The target, a bacterial exonuclease, had this sequence: MSKKTPWIFVDCEARGTSPVYGVLTEFGAVHYDTRDTFHGRLFEATPDPANPAVSIVGERVATDAEVAGSFAAWLYAHLGSTPPVFVSDNPAYDWQWIAGMFDRAGLDNPFGHSARRIGDFWAGLNRNWSDTQSWKRLRRTAHDHNPVNDAMGNVEAFEEILRMVSDSMAGP

The starting design, a 78-residue minibinder, had this one: RKKRELNFQLSPGQLAAAFKFLRKFKRLAEEHGYDPADVDDDEVEDPEAKRYAKVADILFGLLEANGFTLEEILRRIQ

Predicted starting complex, target first:
């Protein structure tokens, strides 16, 4: 049952508001079908002892090129020749950081110029343009600002959304 | 290959993905008549081959920084 579309769920941590003046510090990526993960670390990040939901960002540990090259290898070698589809909670935010990393590395962005937002799919399913957030109650992994765990939580929620769709279509 | 300043250590999964990518790069380079051990990505005309060559250049540098010689890398991607 599988087929097919290689959905990659991505969650980014960054300083600043955009790649023009800010910097991507780390990200997590999860391949939906296999649950394989990639943890891109450009800076050291450790949980804040006073608040484990927040990371303290330390020293740079890798260049954009090093992480982008490794991530590209993960995307292409694990996913074959099919182009990956970028999925996240807020791709207007997350996608820009990943695209910026590939640009700074001098590499083509394997995701191209598009991305999918979980909340928009949810809003469409519920015929409620304004509700792009209530799907978040379906996350089972705590949202703790570890980007791999945060991406996995979104995978789990999206799996449940798809199960709900499948159950409702299997009606009489 | 340009040497980059690296302190980035690849995980076992990242190493496996890098070698898998380089094996595909080797096949693609040979299909287009390029030597995978000595290709200048600026000289690569085929767009797919060029994309792979750019990533491969980075991965050769990463693997060398992680203790592999070029000879060991080429042996593993046969």
């Amino acid at each position: 049952m599988s087929k097919k579309t290689p959905w990659i769920f991505v969650d980014c941590e960054a300083r600043g508001t955009s790649p023009v003046y800010g910097v991507l510090t780390e990200f997590g990526a999860v391949h939906y079908d296999t649950r394989d993960t990639f943890h891109g670390r450009l800076f050291e990040a450790t949980p804040d002892p006073a608040n484990p939901a927040v990371s303290i960002v330390g020293e740079r540990v890798a260049t954009d090129a090093e992480v982008a090259g490794s991530f590209a290898a993960w995307l292409y070698a694990h996913l074959g020749s099919t182009p990956p589809v970028f999925v996240s909670d807020n791709p207007a935010y997350d996608w820009q950081w990943i695209a910026g990393m590939f640009d700074r590395a001098g590499l083509d962005n394997p995701f191209g110029h598009s991305a999918r937002r979980i909340g928009d799919f949810w809003a469409g399913l519920n015929r409620n343009w304004s509700d792009t957030q209530s799907w978040k109650r379906l996350r089972r992994t705590a949202h703790d600002h570890n980007p791999v765990n945060d991406a996995m939580g979104n995978v789990e929620a999206f799996e449940e959304i798809l199960r709900m769709v499948s159950d409702s279509m299997a009606g009489p | 290959r340009k040497k980059r300043e690296l302190n980035f250590q690849l995980s076992p999964g990242q190493l496996a993905a890098a070698f898998k990518f380089l094996r595909k790069f080797k096949r693609l380079a040979e299909e287009h008549g390029y030597d995978p051990a000595d290709v200048d990505d600026d000289e690569v005309e085929d767009p797919e081959a060029k994309r792979y060559a750019k990533v491969a250049d980075i991965l050769f540098g990463l693997l060398e920084a992680n203790g592999f010689t070029l000879e060991e890398i080429l042996r593993r991607i046969q």

The site centred on a target helix running from Ala65 to His78, flanked by a strand carrying Phe38 and by loops around Ala62 and Leu107. Small residues along that helix, including Gly69, Ala72 and Ala73, offered a surface that the binder covered with its first and second helices, while a loop near the binder's N-terminus lay beside the target's Glu66. Every structure and binding outcome here was computed, and none was measured. Mutations always refer to the binder, and each variant was compared with the running best, initially the starting design.

V55N was predicted to weaken binding greatly. In the binder's second helix, Val55 had rested against the target's Ala72 and Leu107, whereas the variant could not be placed on the target with confidence. Asparagine is close to valine in size, but its amide needs hydrogen-bond partners, which those nonpolar side chains cannot supply. That mismatch was the likely cause.

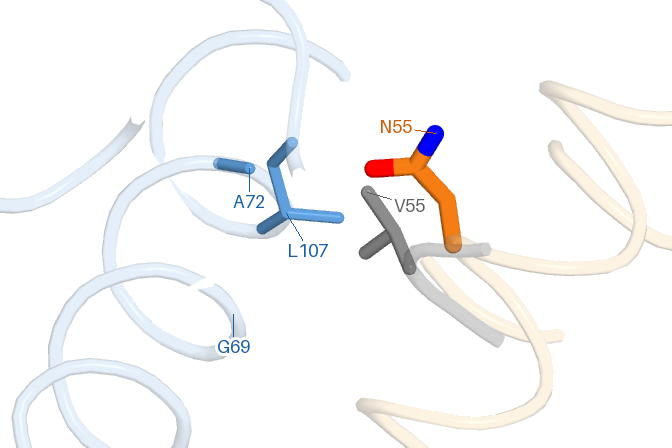
V55N is laid onto the earlier design's pose, with the old side chain gray, the new one orange, and target residues Gly69, Ala72 and Leu107 blue. Each close-up shows one of several predicted models, with close polar atoms joined by dashes; the description keeps to bonds found in a majority of the models.

I58K, one turn along the same helix, also weakened predicted binding. The binder's Ile58 had covered the target's Ala65, Gly69 and Leu107, and no reliable pose emerged with lysine. Burying a charge on this nonpolar patch would probably cost more than lysine's hydrocarbon stem could repay.

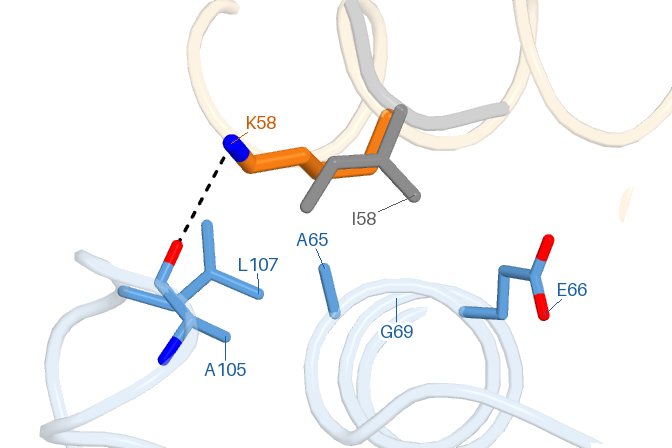
I58K is shown with target residues Ala65, Glu66, Gly69 and Leu107.

K24S left predicted binding about the same and was not kept. Neither lysine nor serine made a lasting contact with the target from this position in the first helix, so there was apparently little to lose or gain in this design.

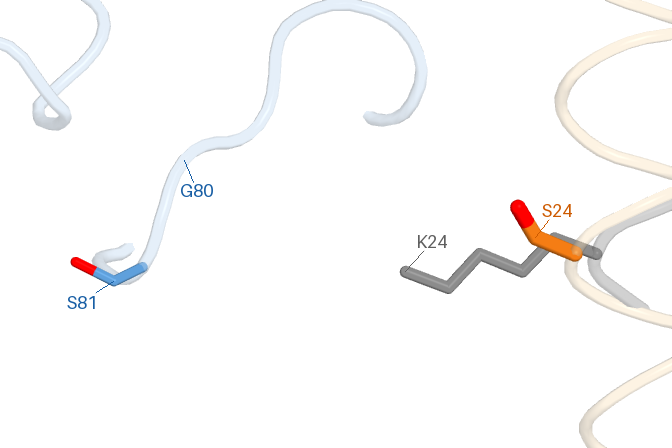
K24S appears with the target's Gly80 and Ser81.

With Q14H, binding was predicted to weaken. Gln14, in the binder's first helix, had lain against the target's Phe38, but the histidine variant had no dependable placement. Although histidine can stack on an aromatic neighbour, its rigid ring may have fitted this spot less well than the flexible glutamine.

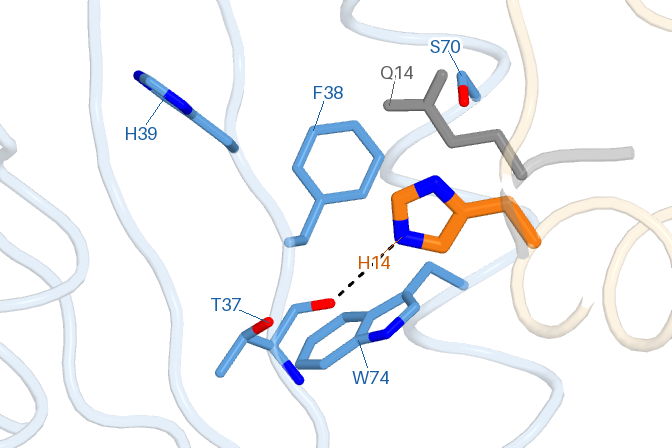
Q14H is drawn with target residues Thr37, Phe38, His39 and Trp74.

Together, A17M and L62S were predicted to weaken binding sharply. The binder's Ala17 had only grazed the target's Ala73, Trp74 and Ala77, while Leu62 in the second helix had leaned on the target's Glu66. The variant's pose was uncertain. Methionine may have crowded a tight space, and serine may have given up useful packing, but the two effects could not be separated.

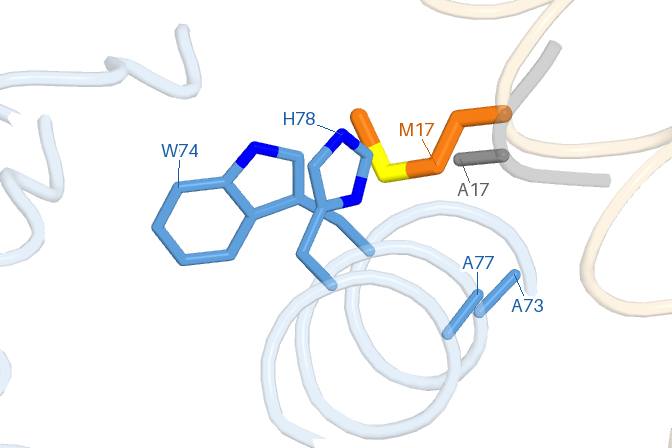
A17M is laid onto the earlier design's pose beside target residues Ala73, Trp74, Ala77 and His78.

I58Y brought a large predicted weakening. Isoleucine's fit against the target's Ala65, Gly69 and Leu107 gave way to a complex that could not be modelled confidently. Because glycine has no side chain, it lets a partner helix approach closely, and the resulting gap was probably too narrow for a tyrosine ring.

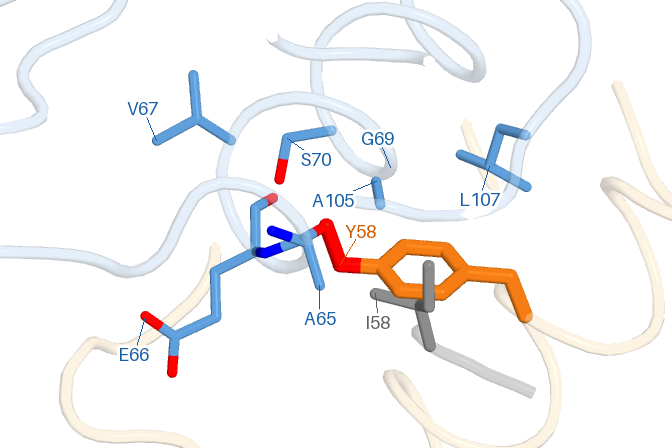
I58Y is shown among target residues Ala65, Gly69, Ser70 and Leu107.

The combination of F8I and F21E was predicted to weaken binding. Phe8 in the binder's loop had contacted the target's Ala62 and Glu66, and Phe21 in its first helix had met the target's Ala73 and Tyr76. No trustworthy pose remained. Either lost ring could have mattered, as could the charge that glutamate brought to a largely nonpolar surface.

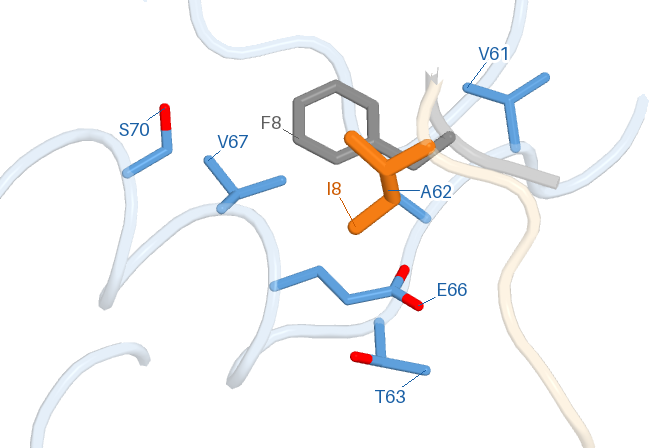
F8I is overlaid on the earlier design's pose near target residues Ala62, Glu66, Val67 and Ser70.

L6T was predicted to strengthen binding, and this variant became the running best. Leu6 in the binder's loop had scarcely reached the target's Glu66. Threonine formed a hydrogen bond to that glutamate and also settled against the target's Ala62. Its hydroxyl and methyl groups plausibly suited a spot where an acidic and a small nonpolar residue lay side by side.

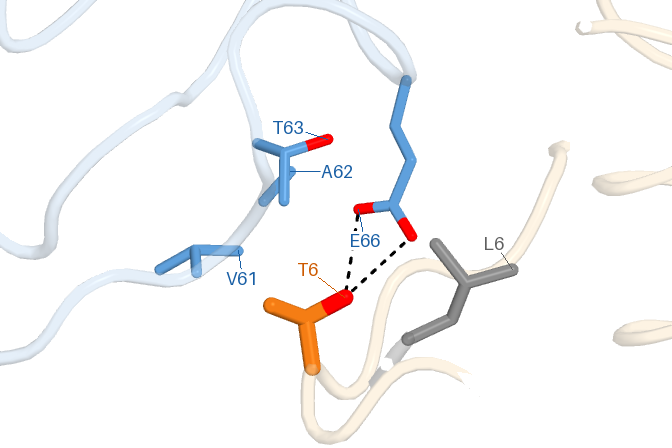
L6T appears with target residues Val61, Ala62, Thr63 and Glu66.

F21W, made on the design now carrying Thr6, weakened predicted binding. The binder's Phe21 had sat against the target's Ala73 and Tyr76, and tryptophan left the pose unresolved. Aromatic character alone was evidently not enough, perhaps because the larger indole did not fit the same space.

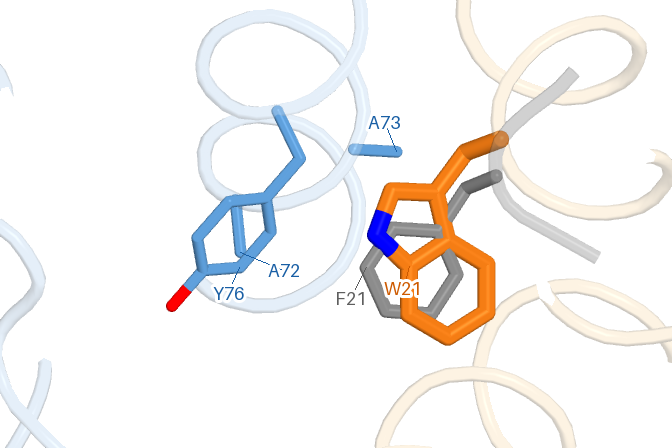
F21W is drawn beside the target's Ala72, Ala73 and Tyr76.

For I58W, the prediction was much weaker binding. No credible arrangement replaced the isoleucine's contacts with the target's Ala65, Gly69 and Leu107. This agreed with the tyrosine result and supported the inference that a bulky ring here would hold the helices apart.

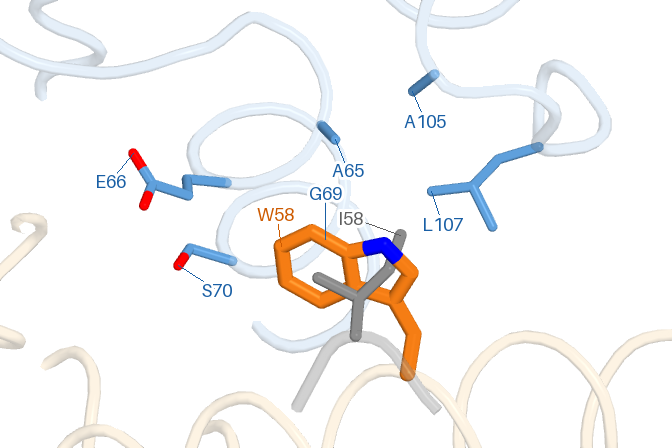
I58W is shown with target residues Ala65, Gly69, Ala105 and Leu107.

R4H with L59R was predicted to weaken binding severely. Arg4 in the binder's loop had only brushed the target's Glu66, while Leu59 in its second helix had pressed on the target's Ala73. The variant could not be positioned reliably. A long, charged arginine facing the middle of the target helix was a plausible culprit, although neither mutation was tested alone.

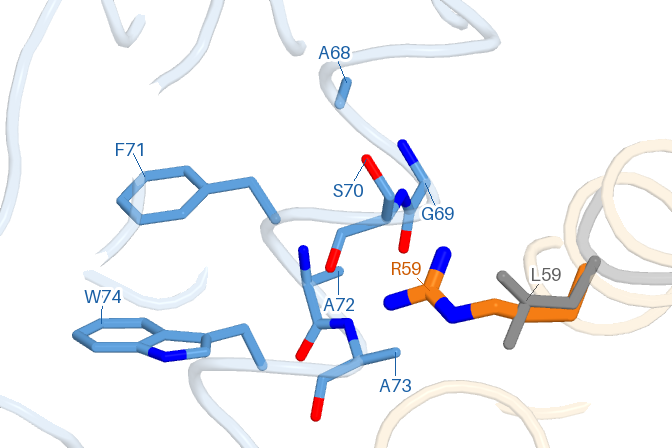
L59R is laid onto the earlier design's pose near target residues Gly69, Ser70, Ala73 and Trp74.

Y52F was predicted to strengthen binding greatly and joined L6T in the running best. In the binder's second helix, both the old and the new ring lay against the target's Tyr76. The gains appeared elsewhere: the binder's Lys24 formed a hydrogen bond to the backbone of the target's Leu79, and the binder's Val55 reached the target's Ala73. Removing a hydroxyl that was awkward to bury may have let the binder seat more closely.

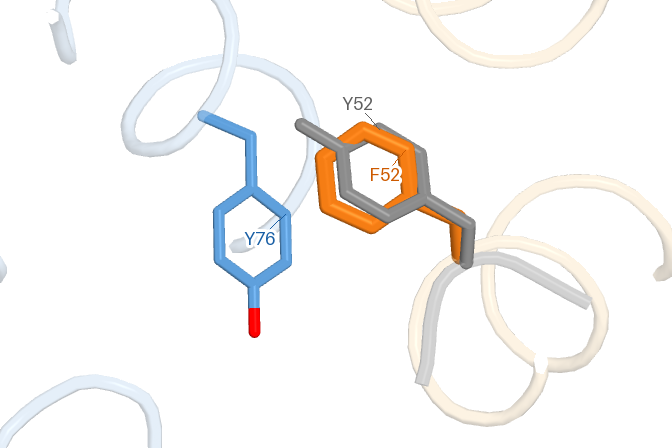
Y52F appears beside the target's Tyr76.

Q14E strengthened predicted binding and was carried forward too. Glutamate preserved the contact with the target's Phe38 and added a hydrogen bond to the backbone of neighbouring His39. The binder's Phe8, Lys54 and Leu59 also gained contacts with the target's Val67, Leu107 and Ser70, respectively, while its Leu62 lost touch with the target's Glu66. Unlike histidine, glutamate keeps glutamine's shape, and its carboxylate is a good acceptor for a backbone NH, which may explain the preference.

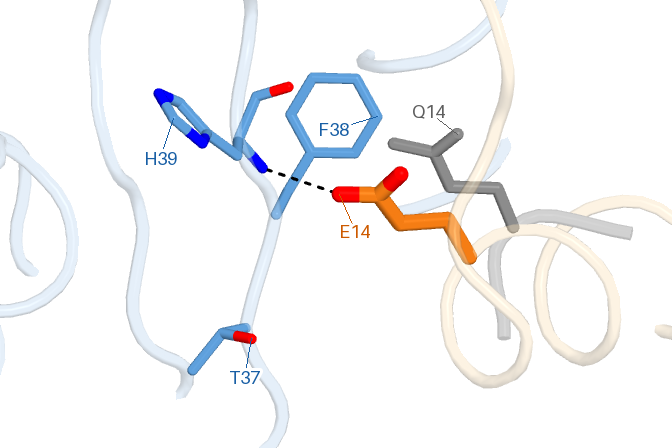
Q14E is drawn with target residues Thr37, Phe38 and His39.

Pairing R4Y with K54L produced a large predicted weakening. In the running best, the binder's Arg4 now formed a salt bridge with the target's Glu66, a residue that tyrosine hardly touched. At binder position 54, leucine contacted the target's Leu107 as lysine had. The lost charge pair was the most visible explanation, but a cost from K54L could not be excluded.

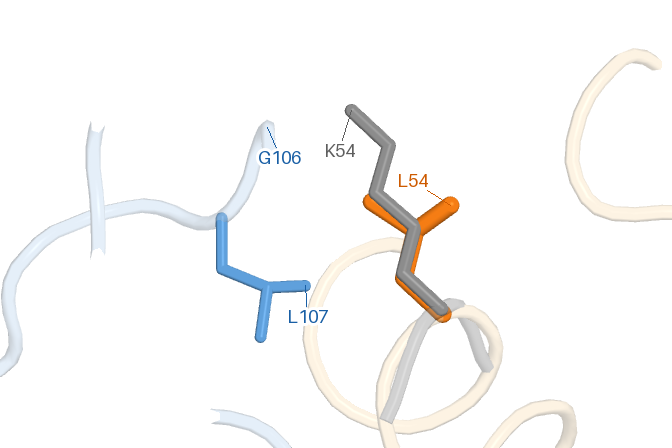
K54L is shown beside the target's Gly106 and Leu107.

I58V was predicted to weaken binding. Valine, one carbon smaller than isoleucine, still touched the target's Gly69 but no longer reached Ala65 or Leu107. Taken with the lysine, tyrosine and tryptophan variants, this suggested that the position needed a nonpolar side chain long enough to span the patch yet compact enough to fit it.

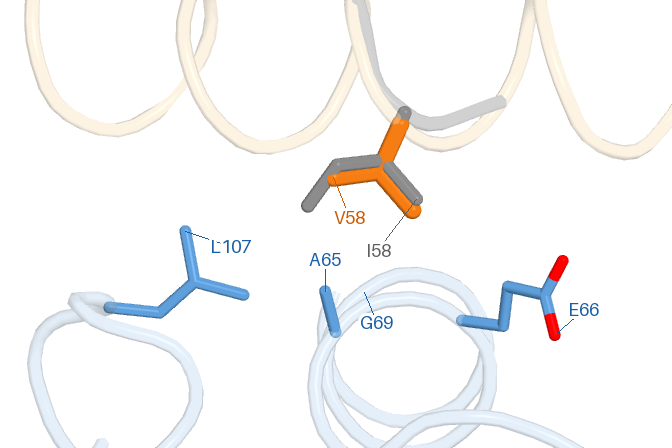
I58V appears with target residues Ala65, Glu66, Gly69 and Leu107.

Predicted binding weakened steeply with F21N and L59R. The binder's Phe21 had covered the target's Ala73 and Tyr76, and its Leu59 the target's Ser70 and Ala73. No convincing pose was found afterwards. Both mutations put polar groups around the same alanine, probably disrupting the nonpolar centre of the interface, though their separate contributions remained unknown.

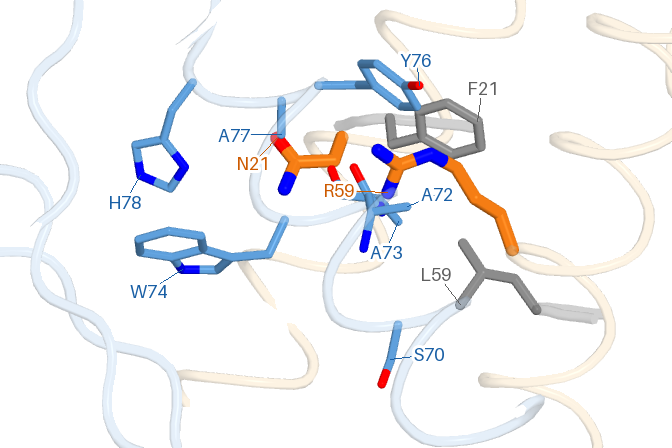
L59R and F21N are overlaid on the earlier design's pose with target residues Ser70, Ala73, Tyr76 and Ala77.

L10F and R27A together were predicted to strengthen binding, and both entered the running best. In the binder's loop, Leu10 had skimmed the target's Phe38 and Ser70, and phenylalanine skimmed only Ser70. Position 27 in the first helix made no stable target contact before or after. Elsewhere, the binder's Phe8 traded the target's Glu66 for Ser70, and the binder's Leu62 regained its contact with that glutamate. These shifts did not clearly explain the gain, and neither mutation could be credited alone.

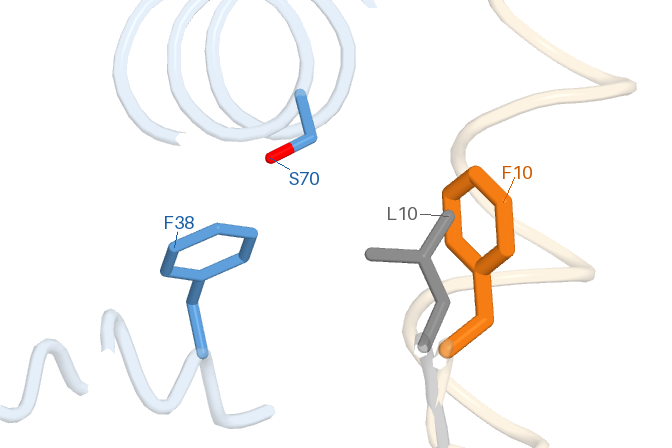
L10F is drawn with the target's Phe38 and Ser70.

N7L combined with L59W was predicted to weaken binding. The binder's Asn7 had lain against the target's Val61, with a hydrogen bond joining their backbones, and leucine kept neither interaction. Tryptophan at binder position 59 retained the target's Ser70 but lost Ala73. The target's Glu66 also lost its hydrogen bond with the binder's Thr6, while regaining contact with the binder's Phe8. Since leucine has the same backbone groups as asparagine, the loop had probably shifted, though either mutation could have moved it.

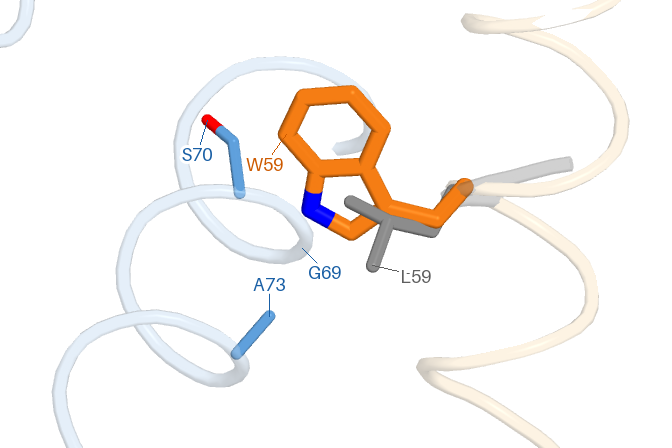
L59W is shown with target residues Gly69, Ser70 and Ala73.

The best design overall carried L6T, L10F, Q14E, R27A and Y52F. It was predicted to bind far more strongly than the start, through a confidently modelled interface, and had this sequence: RKKRETNFQFSPGELAAAFKFLRKFKALAEEHGYDPADVDDDEVEDPEAKRFAKVADILFGLLEANGFTLEEILRRIQ

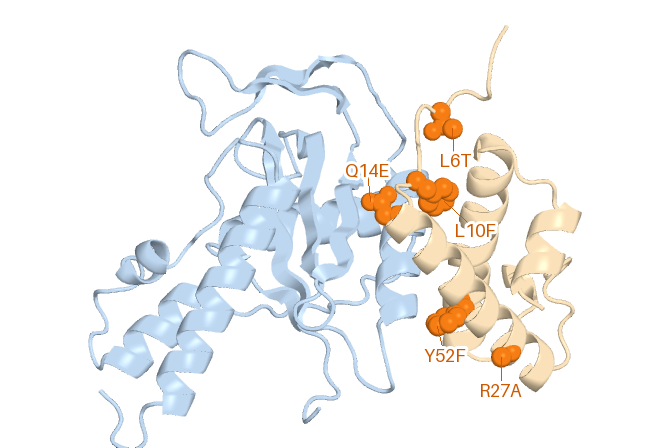
The whole final complex is shown with the target pale blue, the binder pale orange, and the side chains that differ from the start as orange spheres.

Against this target, the predictions favoured a closely fitted nonpolar centre. The binder's Val55 and Ile58 bridged the target helix and Leu107, while its Leu59 and Phe21 converged on the target's Ala73. Isoleucine outperformed every alternative tried at position 58. Beside the target's Tyr76, phenylalanine was preferred to tryptophan at binder position 21 and, by a wide margin, to tyrosine at 52. Support for the binder's Leu59, Phe8, Leu62 and small Ala17 was less direct, since they changed only in paired mutations, as did Phe10 and Ala27.

Around that centre, the predictions favoured polar groups with specific partners: threonine at binder position 6 for the target's Glu66, and glutamate at 14 for the backbone of the target's His39. In the final model, the binder's Asn7 also paired backbones with the target's Val61, its Lys20 and Lys24 hydrogen-bonded to backbone near the end of the target helix, and its Arg51 formed a salt bridge with the target's Asp108. The changes to avoid, on this computed evidence, were polar or charged side chains in the centre, larger rings over the target's glycine and alanines, shortening the binder's Ile58, and anything that loosened the binder loop's hold on the target's Val61 and Glu66.